A tyrosine on an exposed β-strand sits at the centre of this site on molybdenum cofactor biosynthesis protein B, flanked by a helix. The starting design is an 81-residue minibinder.

Target: MSHQEHRRLAETQTTAIPCAVLTISDSRSEATDDSGRYICTALTQAGHNVVQYAVVRDEPAQIVEMVRRFAAEGCKVIITNGGTGISRRDSTFEAIDALLEKRLPGFGELFRMLSFAEIGPAAMLSRATAGVFGGTLIFCLPGSPNAVQLGIDRLILPELAHLVWETVR

Starting design: RRRRPFSFIIDLDDDDDDDDEARAEFLRRQLAARGFEEDPAAAPPGSPVLVFRVGVSDPEDVARAFDAFLEVDDEFYRRLR

This is the structural model for those sequences.
Amino acid sequence: MSHQEHRRLAETQTTAIPCAVLTISDSRSEATDDSGRYICTALTQAGHNVVQYAVVRDEPAQIVEMVRRFAAEGCKVIITNGGTGISRRDSTFEAIDALLEKRLPGFGELFRMLSFAEIGPAAMLSRATAGVFGGTLIFCLPGSPNAVQLGIDRLILPELAHLVWETVR
Amino acid sequence: RRRRPFSFIIDLDDDDDDDDEARAEFLRRQLAARGFEEDPAAAPPGSPVLVFRVGVSDPEDVARAFDAFLEVDDEFYRRLR
Repeated sequence: MSHQEHRRLAETQTTAIPCAVLTISDSRSEATDDSGRYICTALTQAGHNVVQYAVVRDEPAQIVEMVRRFAAEGCKVIITNGGTGISRRDSTFEAIDALLEKRLPGFGELFRMLSFAEIGPAAMLSRATAGVFGGTLIFCLPGSPNAVQLGIDRLILPELAHLVWETVR
Repeated sequence: RRRRPFSFIIDLDDDDDDDDEARAEFLRRQLAARGFEEDPAAAPPGSPVLVFRVGVSDPEDVARAFDAFLEVDDEFYRRLR
């Protein structure tokens, strides 16, 4: 069955996809989360259900525990934002990568290609990644609103139903 | 059309002191006033996790719930000053 035929089947069989959103941030003094809000509202506007949201510090144990909780509660998609750079405090990539059973290296490749068109070589600093954990599809985005919008609008939403269908077929 | 539960999960153990009980009580009071309900069955036994739910239907509901939750959480820390 071809890729286009799989996409068509996913679109005809998919209802609202249960999604969770995880913001990774070390700051507790901020009253806003523009990136998290964008993800939650964009998923809802596309017809999906945002069922869970959490904010955790960039601590590997907390990130992993929350990802496991979301998956255990039946979310088919988890979208994280933050912690994907190379600073001393950025541990999200390593924590999530260790959980992934099957990786989608094309997600990070395409993300950085699109990001390069906007910001040039600085795109190298973004370690966006995606993969499968326990039947749940995880996308890890950088934390800036621009990066979140790019990943959500250009990559995740256009293929979400198809990718979810591939994880359960 | 249909309202669906949207859950907000808080790990009280993400800061280092014994204000966890005060934070939990504040969240319960202020979020209940805004239409959130605590789901104690969603928290593992002995866990420092609280779960709050609110009904949402469209992107504006989601944004309002999201903003209300973060405002309450931030208000607790402003009061500690």

The binder's first strand pairs with target V51 and that tyrosine, Y53, while its second helix lies along target R37, C40 and T44 and reaches the loop around R28. All structures and outcomes here are model predictions, plausible but untested by experiment. Each candidate carries swaps in the binder and is compared with the parent, the best design so far.

## Candidate 1

S7->F, D14->W and F66->K give a far poorer predicted binder. No reliable pose emerges, so only the old contacts guide us. Binder S7 pairs with the target strand, D14 makes a backbone hydrogen bond to target R57, and F66 covers target C40 and Y53. Lysine may suit that greasy patch badly.

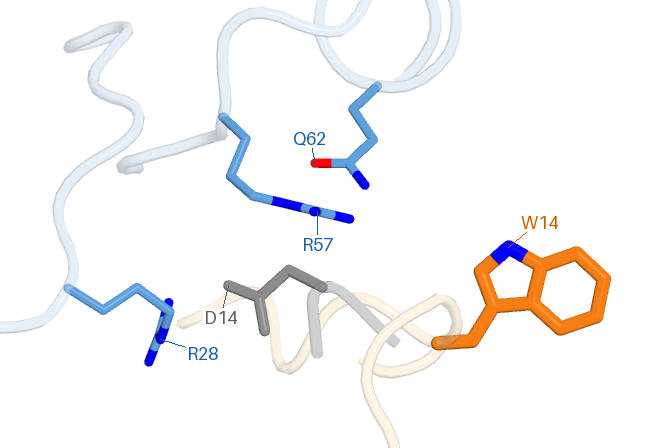
D14->W overlaid on the parent's pose near target R28, R57 and Q62, with the old side chain gray, the new orange and target residues blue. Only one of the repeated predictions is pictured each time, with dashes for its possible hydrogen bonds; a bond that most other predictions lack is treated as absent in the text.

## Candidate 2

With F6->M, D11->V and D74->A, the modelled interaction gets stronger. On the first strand, M6 keeps only target V50 from phenylalanine's broad footprint, and V11 grazes target V55, V56, Q62 and M66. Helical A74 still meets target A31. Shedding carboxylates beside nonpolar surface may help, though no swap is isolated. This becomes the parent.

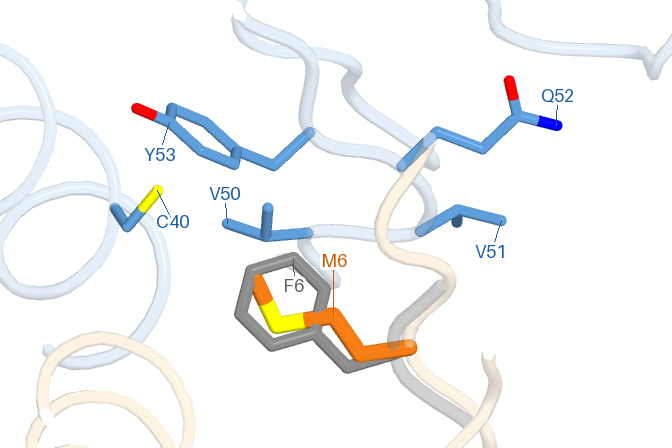
F6->M beside target V50, V51, Q52 and Y53.

## Candidate 3

I10->V, P59->A and Y77->E perform about like the parent in silico. Binder position 10 stays off the target. On the helix, A59 adds target T41 to T44 and Q45, and E77 forms a salt bridge with target R28. The additions bring no net gain, and the parent stays.

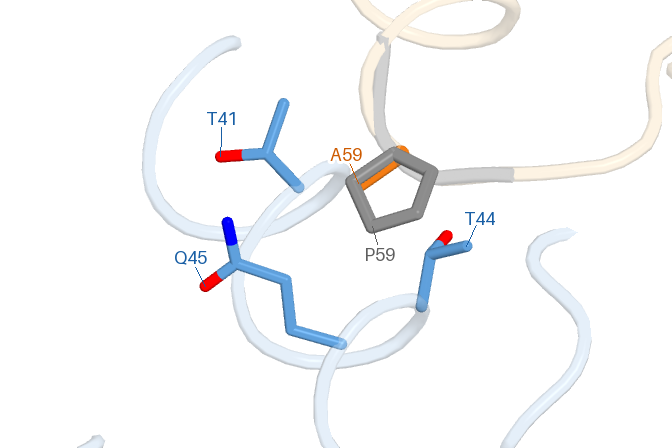
P59->A beside target T41, T44 and Q45.

## Candidate 4

After I9->S, F66->L and D67->E, the modelled interaction is essentially unchanged. Binder S9 loses target M66 but keeps its backbone bond to Y53. The smaller L66 still touches target R37 and Y53, and E67 preserves the salt bridge to R37. An aromatic ring at binder position 66 seems dispensable.

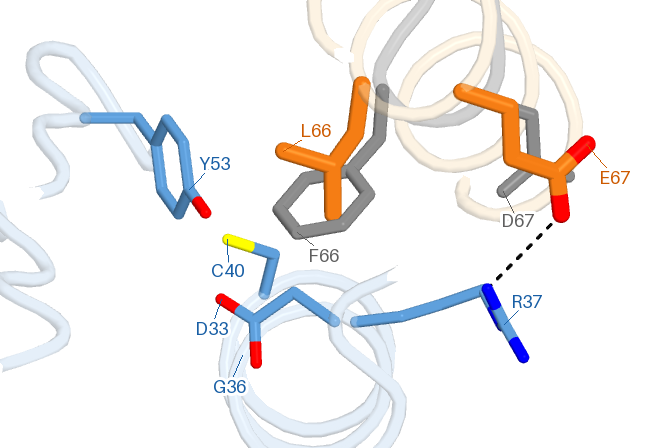
F66->L and D67->E with target R37, C40 and Y53.

## Candidate 5

F8->M, V11->L and V62->H underperform badly in silico. Binder L11 packs more fully on target V56, Q62 and M66, but M8 only brushes Y53, and H62 gives up valine's snug fit on target C40 and T44. Loosening these central hydrophobic contacts probably outweighs the peripheral gain.

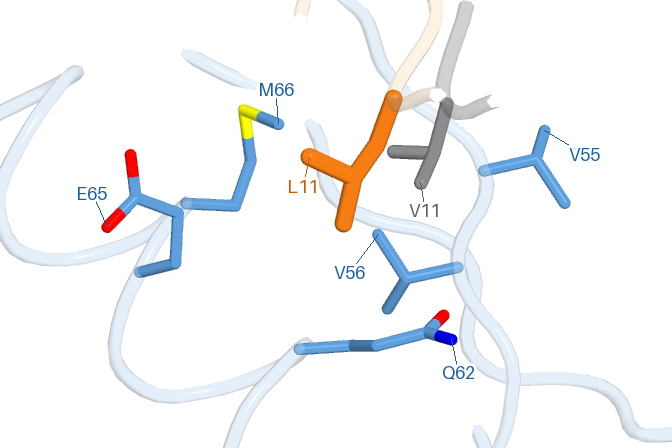
V11->L near target V56, Q62 and M66.

## Candidate 6

With F8->L, A63->E and F66->Y, the modelled interaction gets much weaker. Binder L8 still meets target Y53, E63 gains a salt bridge to target R37, and Y66 hydrogen-bonds to that arginine's backbone. Binder V62, however, loses target C40. Accommodating the hydroxyl may disturb the helix packing.

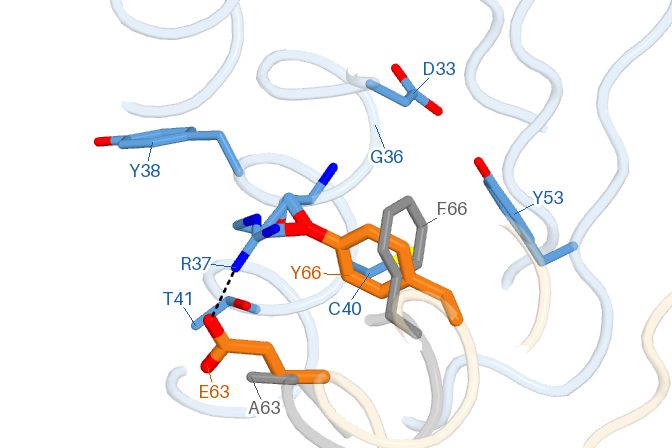
F66->Y and A63->E beside target R37, C40 and Y53.

## Candidate 7

D13->G, V49->G and F66->Y make a much poorer predicted binder, with no dependable pose. The binder gives up its loop salt bridge from D13 to target R28, and glycine may destabilize its second strand. Tyrosine at 66 recurs in a steep drop, though never on its own.

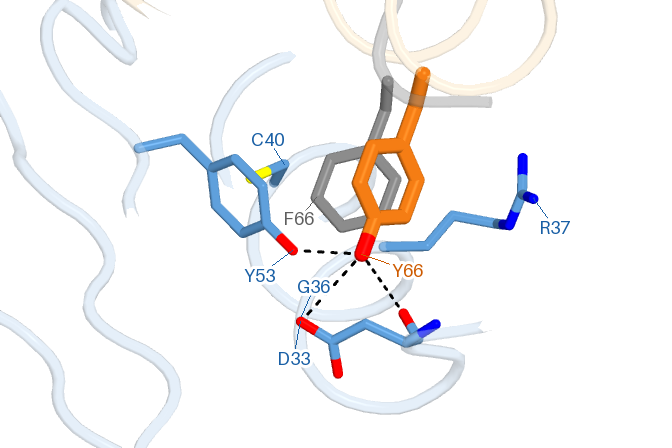
F66->Y with target D33, R37, C40 and Y53.

## Candidate 8

V49->W, D67->Y and E71->Y underperform in silico. From the second strand, W49 spreads over target E65, M66 and R69, while Y71 finds no lasting partner. Binder Y67 hydrogen-bonds to target R37 but cannot pair with its charge, which may be the cost.

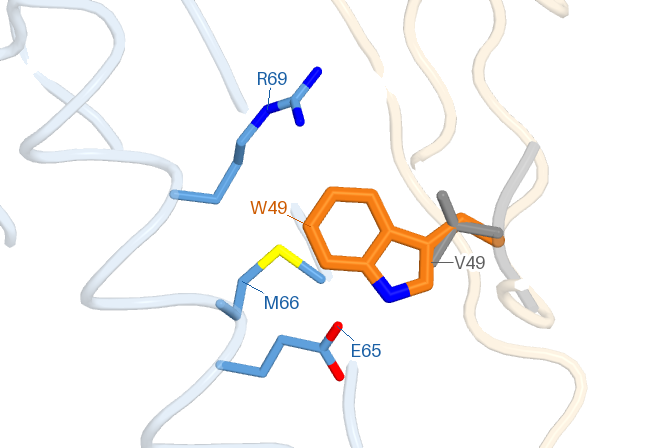
V49->W beside target E65, M66 and R69.

## Candidate 9

I10->V, V49->I and F66->I yield a better predicted binder. V10 stays clear of the target, I49 rests on target R69 where valine scarcely reached, and I66 narrows its footprint to target C40 and Y53. Binder I9 also regains target R69 and F70. The compact I66 may let the sheet settle closer, but the credit belongs to the set, which becomes the parent.

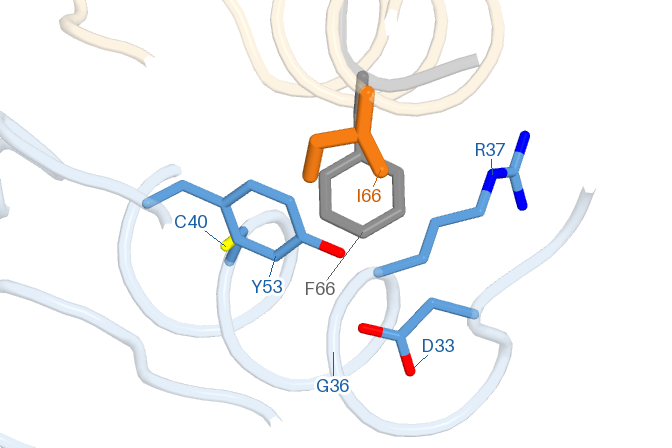
F66->I among target R37, C40 and Y53.

## Candidate 10

P48->D, P59->A and Y77->E leave the modelled interaction about where it was. Binder loop position 48 stays off the target, A59 matches proline's contacts, and E77 again pairs with target R28. That charge pair may be too exposed to add much.

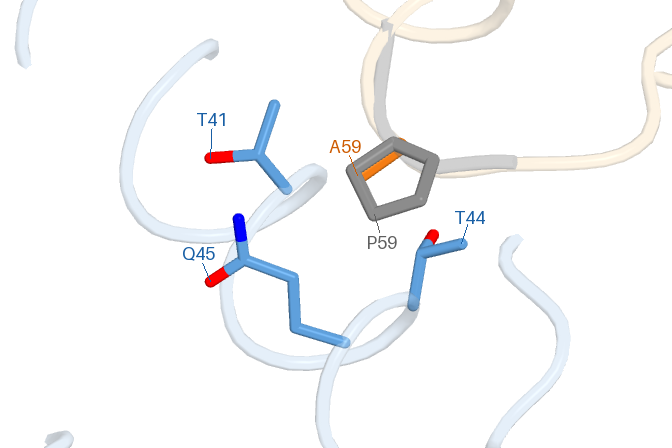
P59->A against target T41, T44 and Q45.

## Candidate 11

G55->L, P59->A and Y77->E give a comparable predicted binder. On the second strand, L55 makes no steady target contact, and A59 again stands in for proline. E77 touches target R28 and S29, this time without a salt bridge, suggesting a loose pairing.

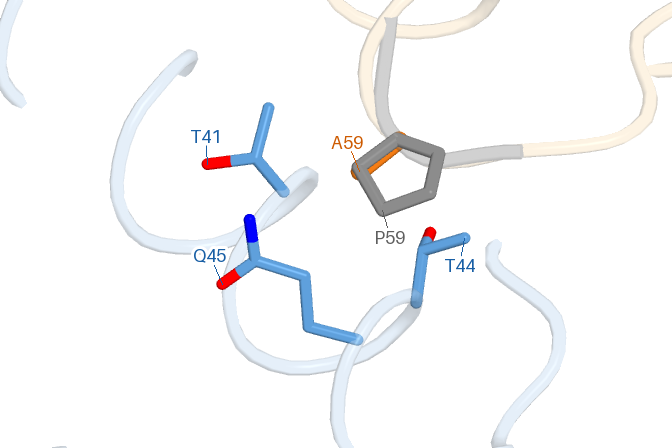
P59->A near target T41, T44 and Q45.

## Candidate 12

S7->M, E71->I and A74->G underperform severely in silico. The model cannot place this binder with confidence, so the cause is uncertain. Glycine removes the methyl that meets target A31 and may fray the helix, while methionine alters a position that pairs with the target strand.

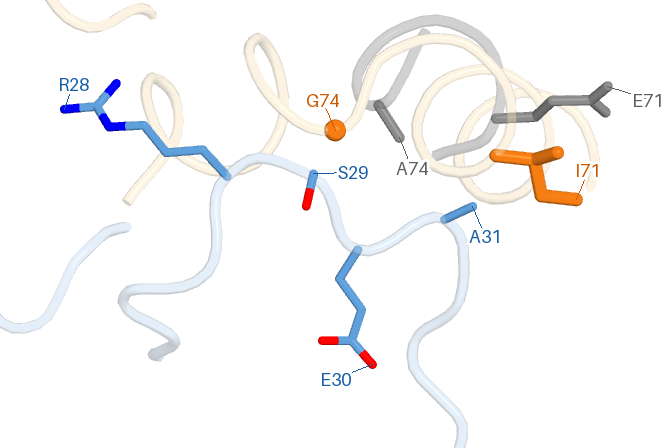
A74->G and E71->I overlaid on the parent's pose near target R28 to A31.

## Candidate 13

With V11->M, P44->K and L70->V, the modelled interaction holds level. Binder M11 extends from target Q62 to E65 and M66, and loop residue K44, like proline, only skims target R69. Helical V70 keeps target A31, T32 and D33 and adds Y53. Small losses elsewhere may offset these gains.

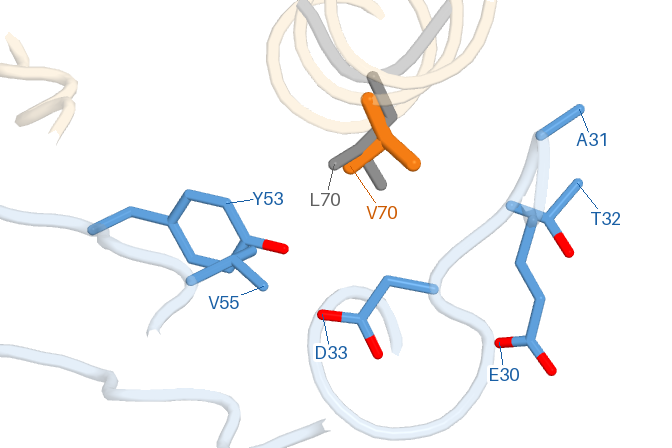
L70->V with target A31, T32, D33 and Y53.

## Candidate 14

M6->P, L12->A and V54->G produce a far poorer predicted binder that lacks a credible pose. Of these, only M6 touches the target in the parent, at V50 and Y53. Proline and glycine both suit strands poorly, so the binder's own sheet may be compromised.

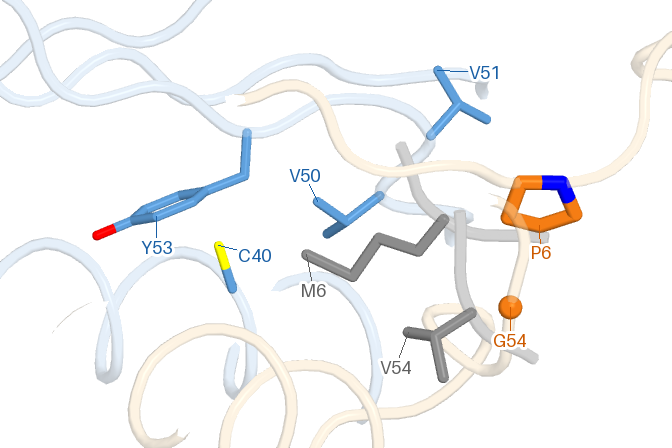
M6->P and V54->G overlaid on the parent's pose near target V50 and Y53.

## Candidate 15

M6->F, S7->Y and I9->S match the parent in silico. Binder F6 spreads across target V50 to Y53, and S9 trades packing on target R69 and F70 for a hydrogen bond to R69. Y7 preserves the strand pairing, so bulk at position 7 alone is unlikely to explain the earlier drops.

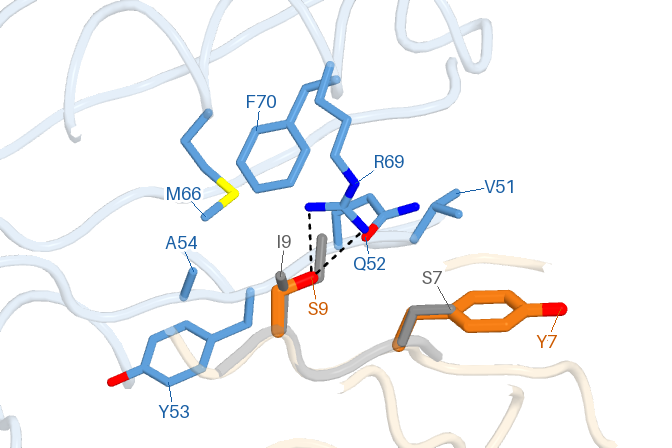
I9->S and S7->Y along target V51, Q52, Y53 and R69.

## Candidate 16

For I9->T, G55->L and Y77->E, the modelled interaction hardly shifts. Binder T9 loses target R69 and F70 yet keeps M66 and the backbone bond to Y53, which seems to matter more. L55 remains off the interface, and E77 pairs with target R28.

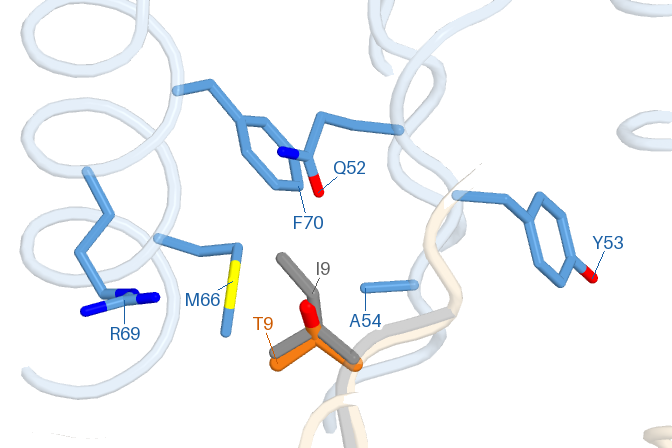
I9->T near target Y53, M66, R69 and F70.

## Candidate 17

With A42->E, I66->R and E71->T, the modelled interaction becomes far weaker. Binder E42 keeps its backbone bond to target R69 but nears the like-charged target E73, and T71 still only grazes target A31. Binder R66 brings positive charge onto the hydrophobic patch beside target R37. Either repulsion could contribute.

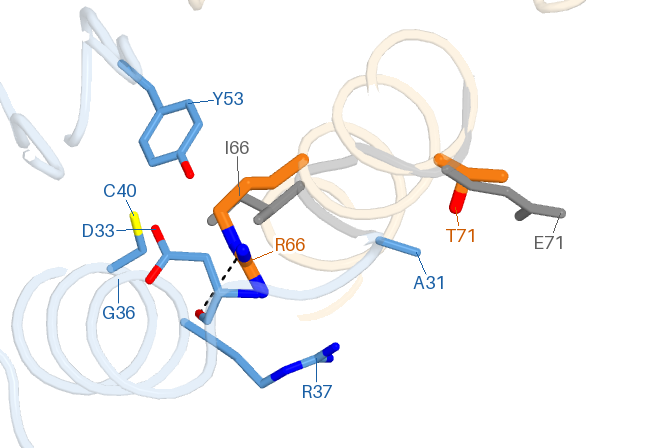
I66->R and E71->T near target A31, R37, C40 and Y53.

## What the target asks for

The best predicted binder is candidate 9, carrying F6->M, I10->V, D11->V, V49->I, F66->I and D74->A.

Final design: RRRRPMSFIVVLDDDDDDDDEARAEFLRRQLAARGFEEDPAAAPPGSPILVFRVGVSDPEDVARAIDAFLEVDAEFYRRLR

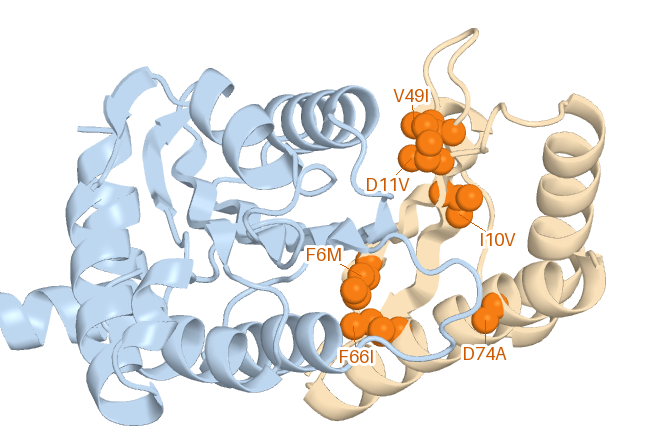
The final complex, target pale blue and binder pale orange, with side chains changed from the start as orange spheres.

The predictions favor an intact first strand, with binder positions 7 and 9 pairing backbone to backbone with target V51 and Y53. Side chains there can vary, and position 6 accepts methionine or phenylalanine. Over target C40, T44 and Y53, they favor a hydrophobic cluster: phenylalanine at binder position 8, valine at 62, and isoleucine, leucine or phenylalanine at 66.

Around that core, the favored design keeps an acid at binder position 67 for target R37, D13 for target R28 and R57, and aliphatic residues at 11, 49, 70 and 74. Extra salt bridges at the rim bring no evident predicted gain.

The apparent risks, all inferred from combined swaps, are lysine, arginine or tyrosine at binder position 66, histidine at 62, losing the acid at 67, and new glycines or prolines within the strands or helix.